This site on a Thermobifida fusca monooxygenase poses a mixed chemical problem: a binder must cover exposed hydrophobic side chains while accommodating the charged and polar groups beside them. The binder here is a nanobody, numbered sequentially along its chain rather than by an antibody scheme. All structures and all verdicts on binding come from prediction, not measurement.

Target sequence: MGDDEEEYHGTVTAVFDETEVTVTAHLAGHFDPLSGEYRWTGRLVADPELDRLFRQGQRAVLLRTPEGYAGKGELVEVNVWGGYRVRGRGRPPFAVPELSAEEI

Starting nanobody: QVQLVESGGGLVQAGGSLRLSCAASGSTSGIVGRGWYRQAPGKQRDFLAVITHYGSTKYADSVKGRFTISRDNAKNTAYLQMNSLKVEDTAVYYCAAKFSYDLDDPYWGQGTQVTVSS

Predicted starting complex, target first:
Amino acid sequence: MGDDEEEYHGTVTAVFDETEVTVTAHLAGHFDPLSGEYRWTGRLVADPELDRLFRQGQRAVLLRTPEGYAGKGELVEVNVWGGYRVRGRGRPPFAVPELSAEEI
Amino acid sequence: QVQLVESGGGLVQAGGSLRLSCAASGSTSGIVGRGWYRQAPGKQRDFLAVITHYGSTKYADSVKGRFTISRDNAKNTAYLQMNSLKVEDTAVYYCAAKFSYDLDDPYWGQGTQVTVSS
Repeated sequence: MGDDEEEYHGTVTAVFDETEVTVTAHLAGHFDPLSGEYRWTGRLVADPELDRLFRQGQRAVLLRTPEGYAGKGELVEVNVWGGYRVRGRGRPPFAVPELSAEEI
Repeated sequence: QVQLVESGGGLVQAGGSLRLSCAASGSTSGIVGRGWYRQAPGKQRDFLAVITHYGSTKYADSVKGRFTISRDNAKNTAYLQMNSLKVEDTAVYYCAAKFSYDLDDPYWGQGTQVTVSS
């Protein structure tokens, strides 16, 4: 467990233009004092719809979690396992504890 | 717990073929990918091939066209067909499984030795 780092393991809804893809994700984030904003990153489990969308050039994505949080992100790359790396800035698609929020 | 057991390794002449098997048992319901890696003495463990739970495959350039990954979901088994083997293919071959709830390193088998002689 890293200092000031939050993690989310679970289901996300990845929202693209006119399509939503529900996948399992592992996300983590932290406050970046150099930029003055929260930063988060993660990996989405391999999914054939994500493959199709990525091959079509889609990169911008909104991630929503069942708890009602949402965060804007970007698909960056795919690993050999077919998992897509995602990253974002600002409010993440998961809860940031009140103490950690004061550090943002 | 999941167990991954490799088999099919051994000694083979250059130009020959081998088929490796990797049987998965135990808690397999979260597996979203199966893969093969190899490690020669004194070298890093190298990626060879992966197949996702929906059948998409990816290969290292060094083995593309010679090696084929496949799976049999009913037997919870992944395979690596290795053709046109070269002495440089000598290594310990590891099967791997990627779980949906764990996006870190894959889970590894114990490995099987493949030795290619000329």

Initially, the nanobody's V50, A96, K98 and P106 surround target W81, while F47 and K58 meet target V80. Its Y54 lies along target A46 to P48, and V32 and L103 rest on target V45. Below, residues belong to the nanobody unless assigned to the target.

## Variant 1

Our calculations indicate that K98R/Y101L strongly disfavors complex formation relative to the starting design. In CDR3, K98 originally lies against target W81 and Y101 grazes target H9. The variant has no reliable pose, so neither replacement can be singled out.

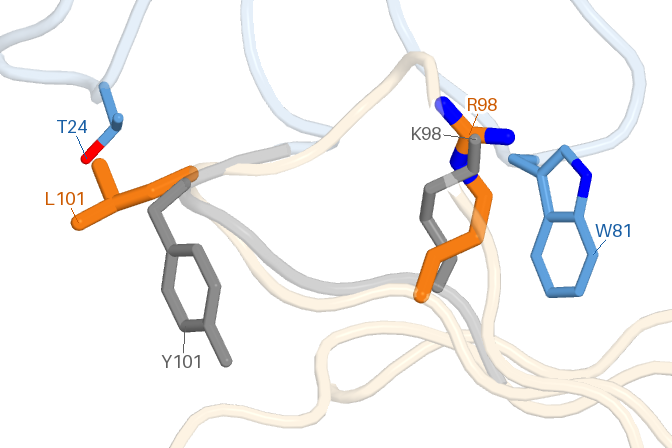
Y101L and K98R overlaid on the earlier pose near target T24 and W81, with old side chains gray, new ones orange and target residues blue. In every panel, a dashed line is a polar contact in that particular model; the text goes by what most predictions agree on, which may be fewer bonds.

## Variant 2

T52L/P106L gives a better predicted binder. In CDR2, leucine turns threonine's marginal contact with target A46 and W81 into real packing, plausibly because its longer, nonpolar side chain suits the indole ring. In CDR3, L106 keeps proline's contact with target W81. Elsewhere, S100 reaches target V45 and D104 hydrogen-bonds to target H26. Both replacements carry forward.

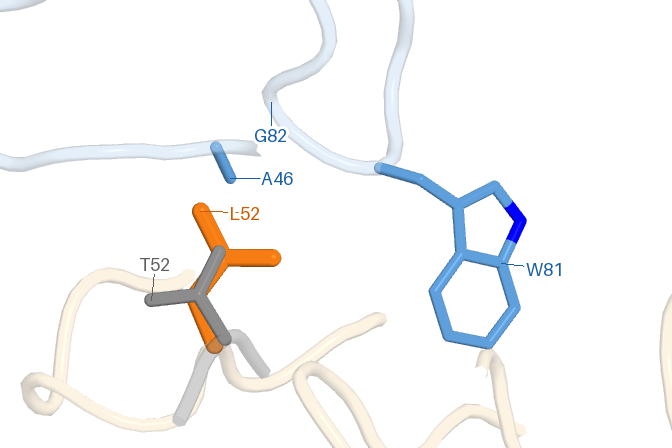
T52L beside target A46, W81 and G82.

## Variant 3

For V32I/L52Y, the computed verdict is severely impaired binding. V32 in CDR1 had rested on target V45, and L52 on target A46 and W81. Both replacements add bulk, so crowding is possible, but no dependable pose emerges to confirm it.

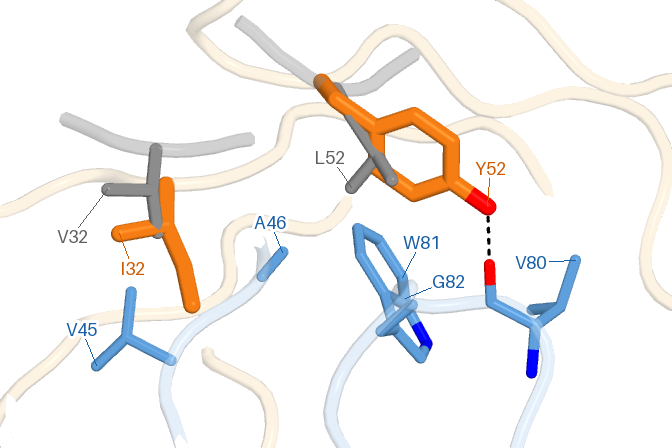
L52Y and V32I among target V45, A46, V80, W81 and G82.

## Variant 4

Against the best design so far, G35S/Y54T is predicted to bind far more poorly. G35 in CDR1 sits at the edge of target W81. Y54 in CDR2 covers target A46, D47 and P48 and hydrogen-bonds to target D51, a span probably beyond threonine. The variant's pose is uncertain.

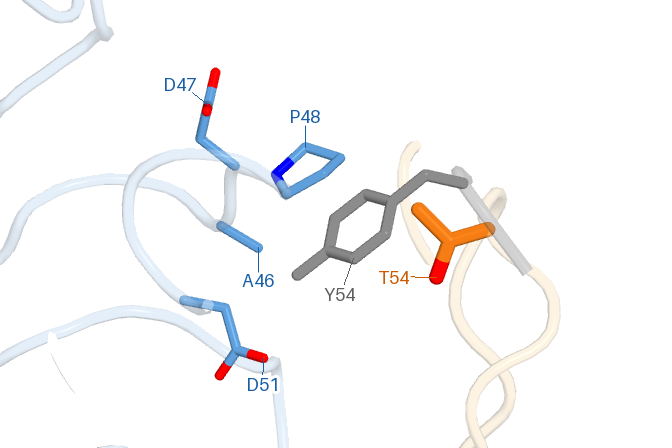
Y54T near target A46, D47, P48 and D51.

## Variant 5

Y54R/K58I also comes out far worse in the model. Arginine might seem suited to target D47 and D51, but it gives up tyrosine's ring. Isoleucine cannot reproduce the side-chain hydrogen bonding available to K58, which had bonded to the backbone of target N79 and lain against target V80. No trustworthy pose results.

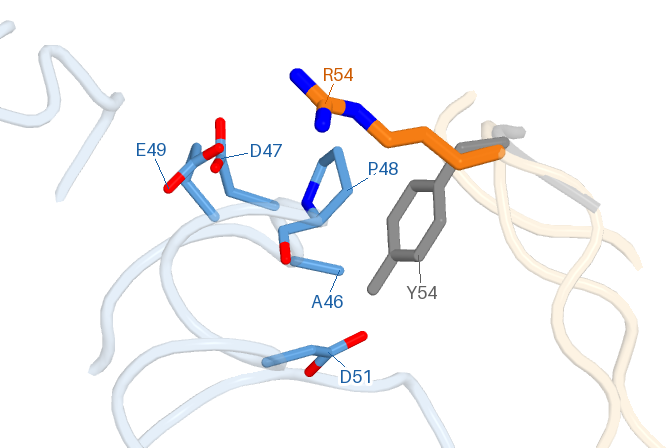
Y54R superimposed on the earlier pose near target A46, D47, P48, E49 and D51.

## Variant 6

With A96Y/L103V, the predicted interaction suffers badly. Within CDR3, tyrosine may be too large where A96 meets target W81, while valine shortens a side chain that had reached target A25, R43 and V45. Without a settled pose, both explanations are tentative.

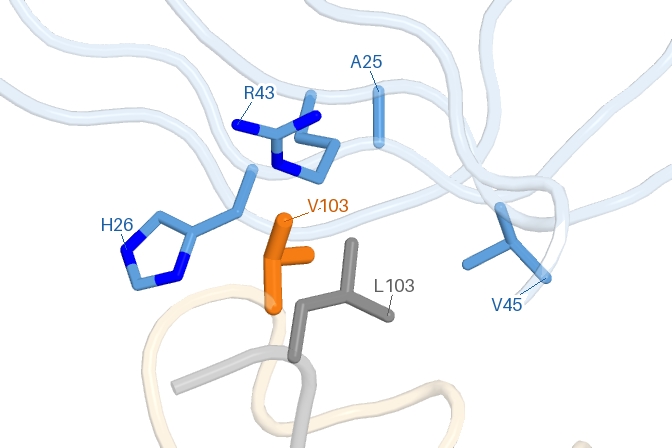
L103V near target A25, H26, R43 and V45.

## Variant 7

The calculations indicate that Y54F/K98R strongly disfavors binding. F54 still covers target A46 to P48 but, lacking the hydroxyl, loses target D51. R98 stays against target W81. D104 trades its hydrogen bond to target H26 for a salt bridge with target R43, while S100 leaves target V45 and L103 leaves target A25. The missing hydroxyl is a plausible cause, though K98R has now appeared in two weaker designs.

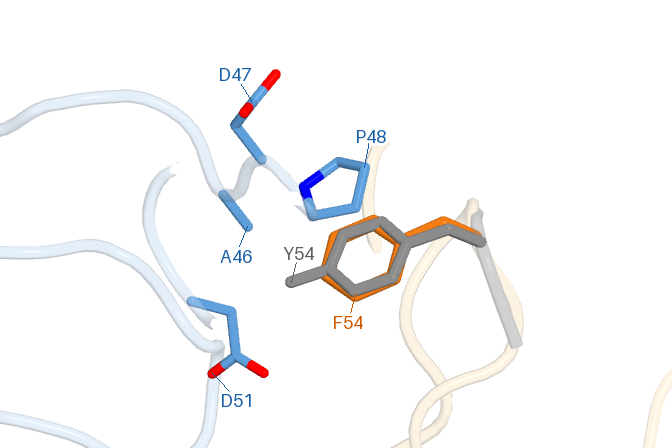
Y54F beside target A46, D47, P48 and D51.

## Variant 8

G35I/L106I yields a much worse predicted binder. Both positions face target W81, G35 only marginally. Adding a side chain at 35 or moving the branch point at 106 could disturb the fit around the ring, but the binder cannot be placed with confidence.

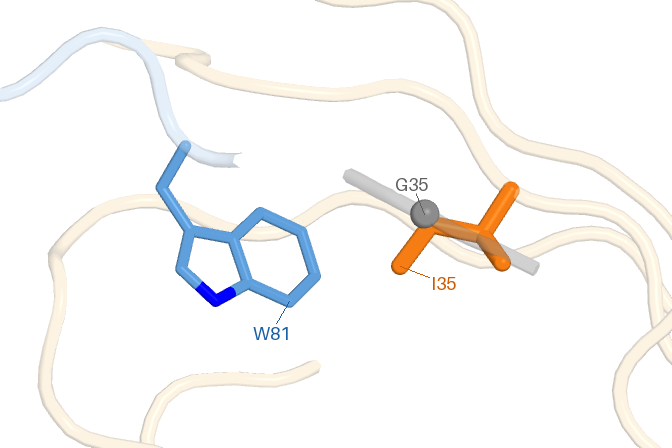
G35I next to target W81.

## Variant 9

The modelled verdict on L52I/L103F is impaired binding. I52 retains target W81 but loses target A46, and nearby Y54 stops packing against target D51. F103 adds target H26 to leucine's contacts with target A25, R43 and V45. That broader CDR3 contact apparently does not offset the looser CDR2 fit.

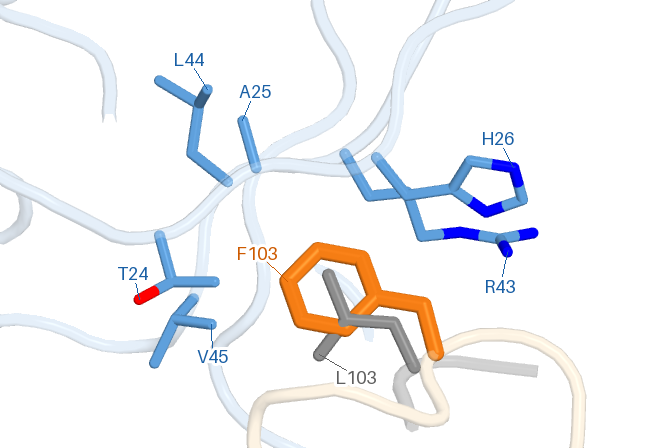
L103F among target T24, A25, H26, R43, L44 and V45.

## Variant 10

Compared with the best design so far, H53Y/S100R is expected to bind better. In CDR2, histidine only brushed target A46, whereas tyrosine hydrogen-bonds to its backbone. In CDR3, arginine keeps target V45 and extends to target T24, probably using its long aliphatic stem. Y101 also gains target T24, although framework Y37 loses packing on target W81. Either replacement may drive the gain, and both carry forward.

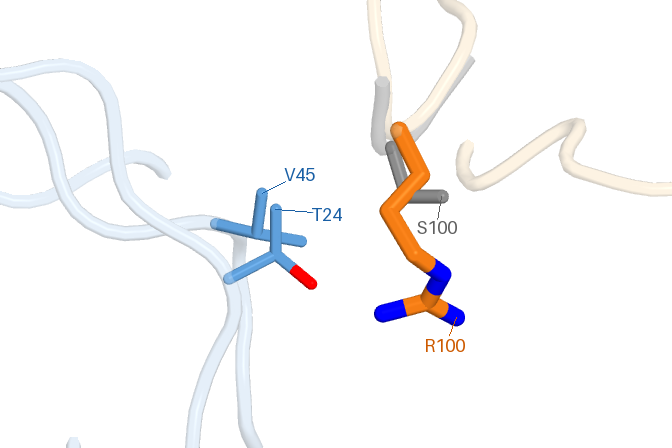
S100R beside target T24 and V45.

## Variant 11

G33T/A96S comes out far worse by prediction. G33 in CDR1 skims target W81 and A96 packs against it. Both replacements bring extra volume and a hydroxyl toward a largely nonpolar ring, which may be unwelcome, but the resulting pose is unresolved.

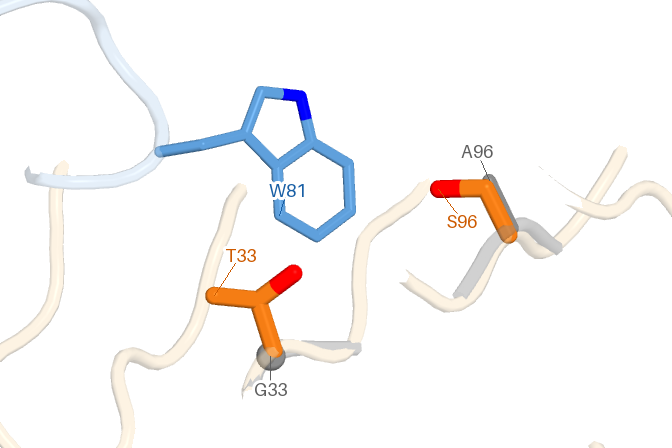
G33T and A96S overlaid on the earlier pose around target W81.

## Variant 12

Under Y54F/R100A, the modelled interaction suffers greatly. F54 again keeps target A46 to P48 and loses target D51. A100 is too short to do more than graze target T24 and V45. Y53's hydrogen bond and Y101's contact with target T24 also disappear. The recurring loss suggests that the Y54 hydroxyl matters, although Y54F is never tested alone.

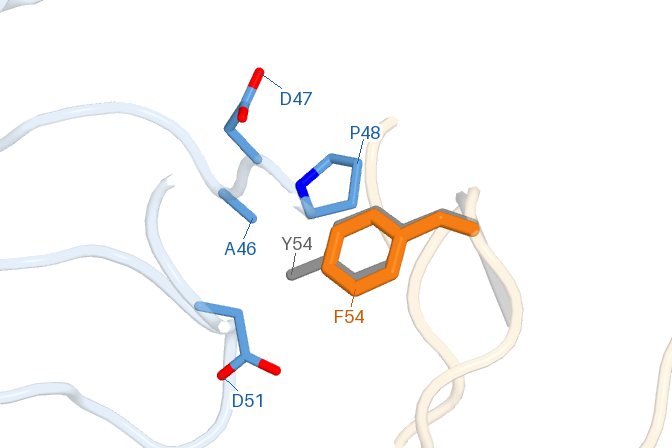
Y54F near target A46, D47, P48 and D51.

## Variant 13

Our calculations show L52F/Y101Q strongly disfavoring the complex. L52 by now packs only against target W81, and phenylalanine adds target A46 and G82. However, Y54 loses its hydrogen bond to target D51 and K58 leaves target V80, suggesting that the larger ring displaces CDR2. Q101 gives up target T24 for a faint contact with target H26.

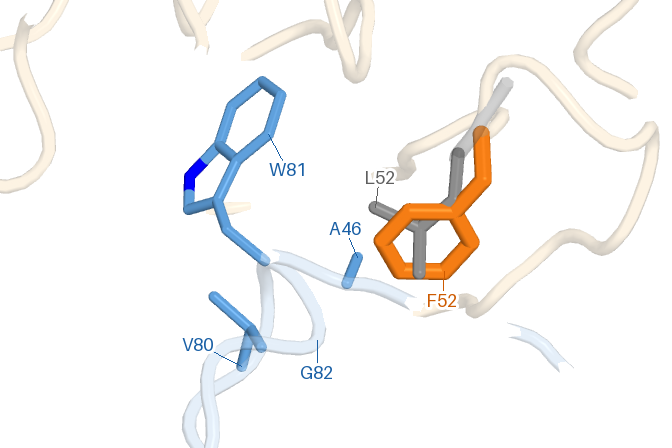
L52F among target A46, V80, W81 and G82.

## Variant 14

L52I/D104E makes a worse predicted binder. I52 still meets target W81. In CDR3, aspartate had only skirted target H26, while the longer glutamate forms a salt bridge with target R43, and R100 loses target V45. Lost packing may outweigh the new charge pair, but the contacts do not settle the cause.

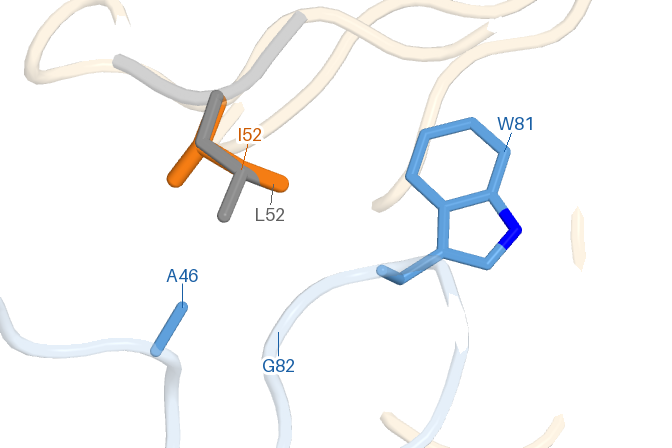
L52I beside target A46, W81 and G82.

## Variant 15

For G35R/L106D, the prediction is severely impaired binding, with no credible pose. Both replacements put charge beside target W81, where glycine took little room and leucine supplied nonpolar packing. Serine, isoleucine and arginine at 35 have all accompanied an uncertain pose, hinting that there is no space for a side chain.

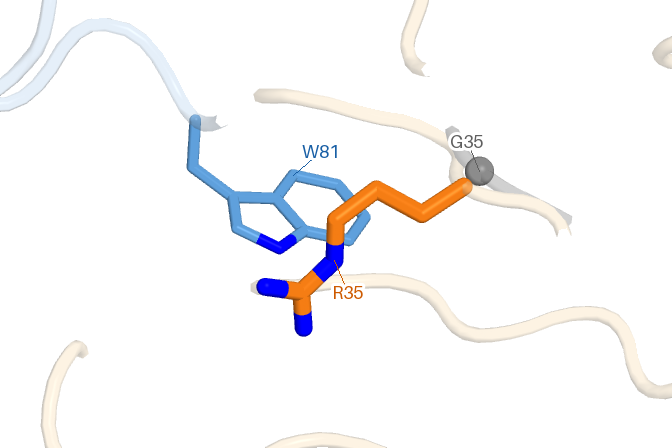
G35R superimposed on the earlier pose next to target W81.

## Variant 16

Against the best design so far, K98L/L103E is predicted to bind better. L98 keeps lysine's contact with target W81 without bringing a charge near the ring. E103 leaves target A25, R43 and V45, keeps target H26 and gains target H9, a polar setting that plausibly suits glutamate. D104 forms a salt bridge with target R43 and R100 makes a backbone hydrogen bond with target H26, while Y101 loses target T24. Both replacements are kept, their separate contributions unknown.

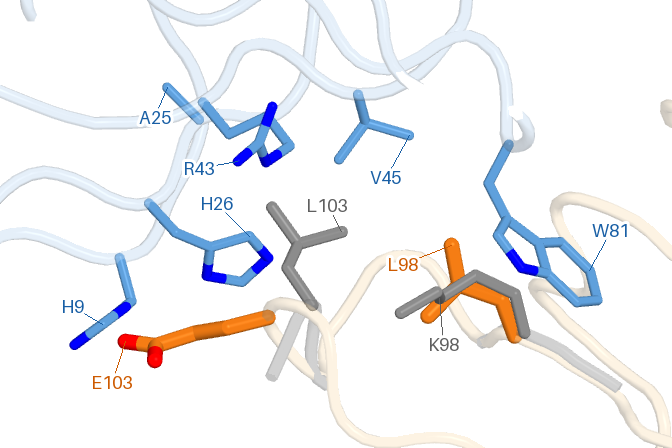
L103E and K98L among target H9, A25, H26, R43, V45 and W81.

## The resulting design

The best design overall carries T52L/H53Y/K98L/S100R/L103E/P106L. It has a confidently modelled interface and is predicted to bind far better than the start.

Final nanobody: QVQLVESGGGLVQAGGSLRLSCAASGSTSGIVGRGWYRQAPGKQRDFLAVILYYGSTKYADSVKGRFTISRDNAKNTAYLQMNSLKVEDTAVYYCAALFRYDEDDLYWGQGTQVTVSS

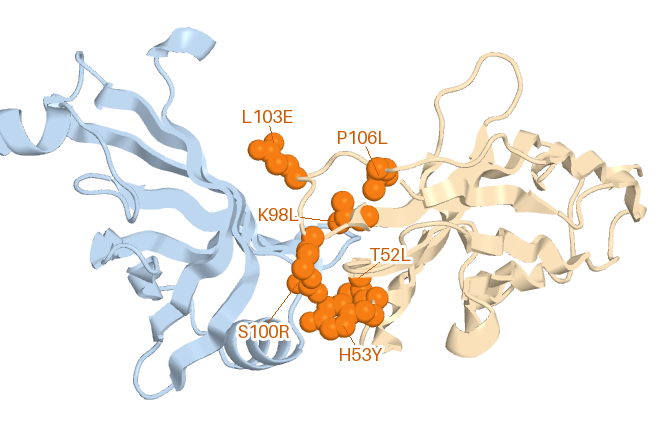
The whole final complex, with the target pale blue, the binder pale orange and side chains that differ from the start as orange spheres.

## What this target wants

The predictions favor an aliphatic enclosure for target W81, made of V50, L52, A96, L98 and L106, with a hydrogen bond from Y37. Beside it, F47 and K58 cover target V80. They also favor two CDR2 tyrosines: Y53 to bond with the backbone of target A46, and Y54 to cover target A46 to P48 and bond with target D51. V32 and the long R100 cover target V45, while acidic E103 meets target H9 and H26, and D104 pairs with target R43.

Because all replacements come in pairs, the cautions are inferences. The predictions favor keeping glycine at 33 and 35, alanine at 96, leucine rather than isoleucine or an aromatic at 52, and tyrosine at 54. Avoid adding bulk or polarity indiscriminately around target W81, or arginine at 98. A salt bridge to target R43 appears in both stronger and weaker predicted binders, so it is not worth pursuing at the expense of the surrounding fit.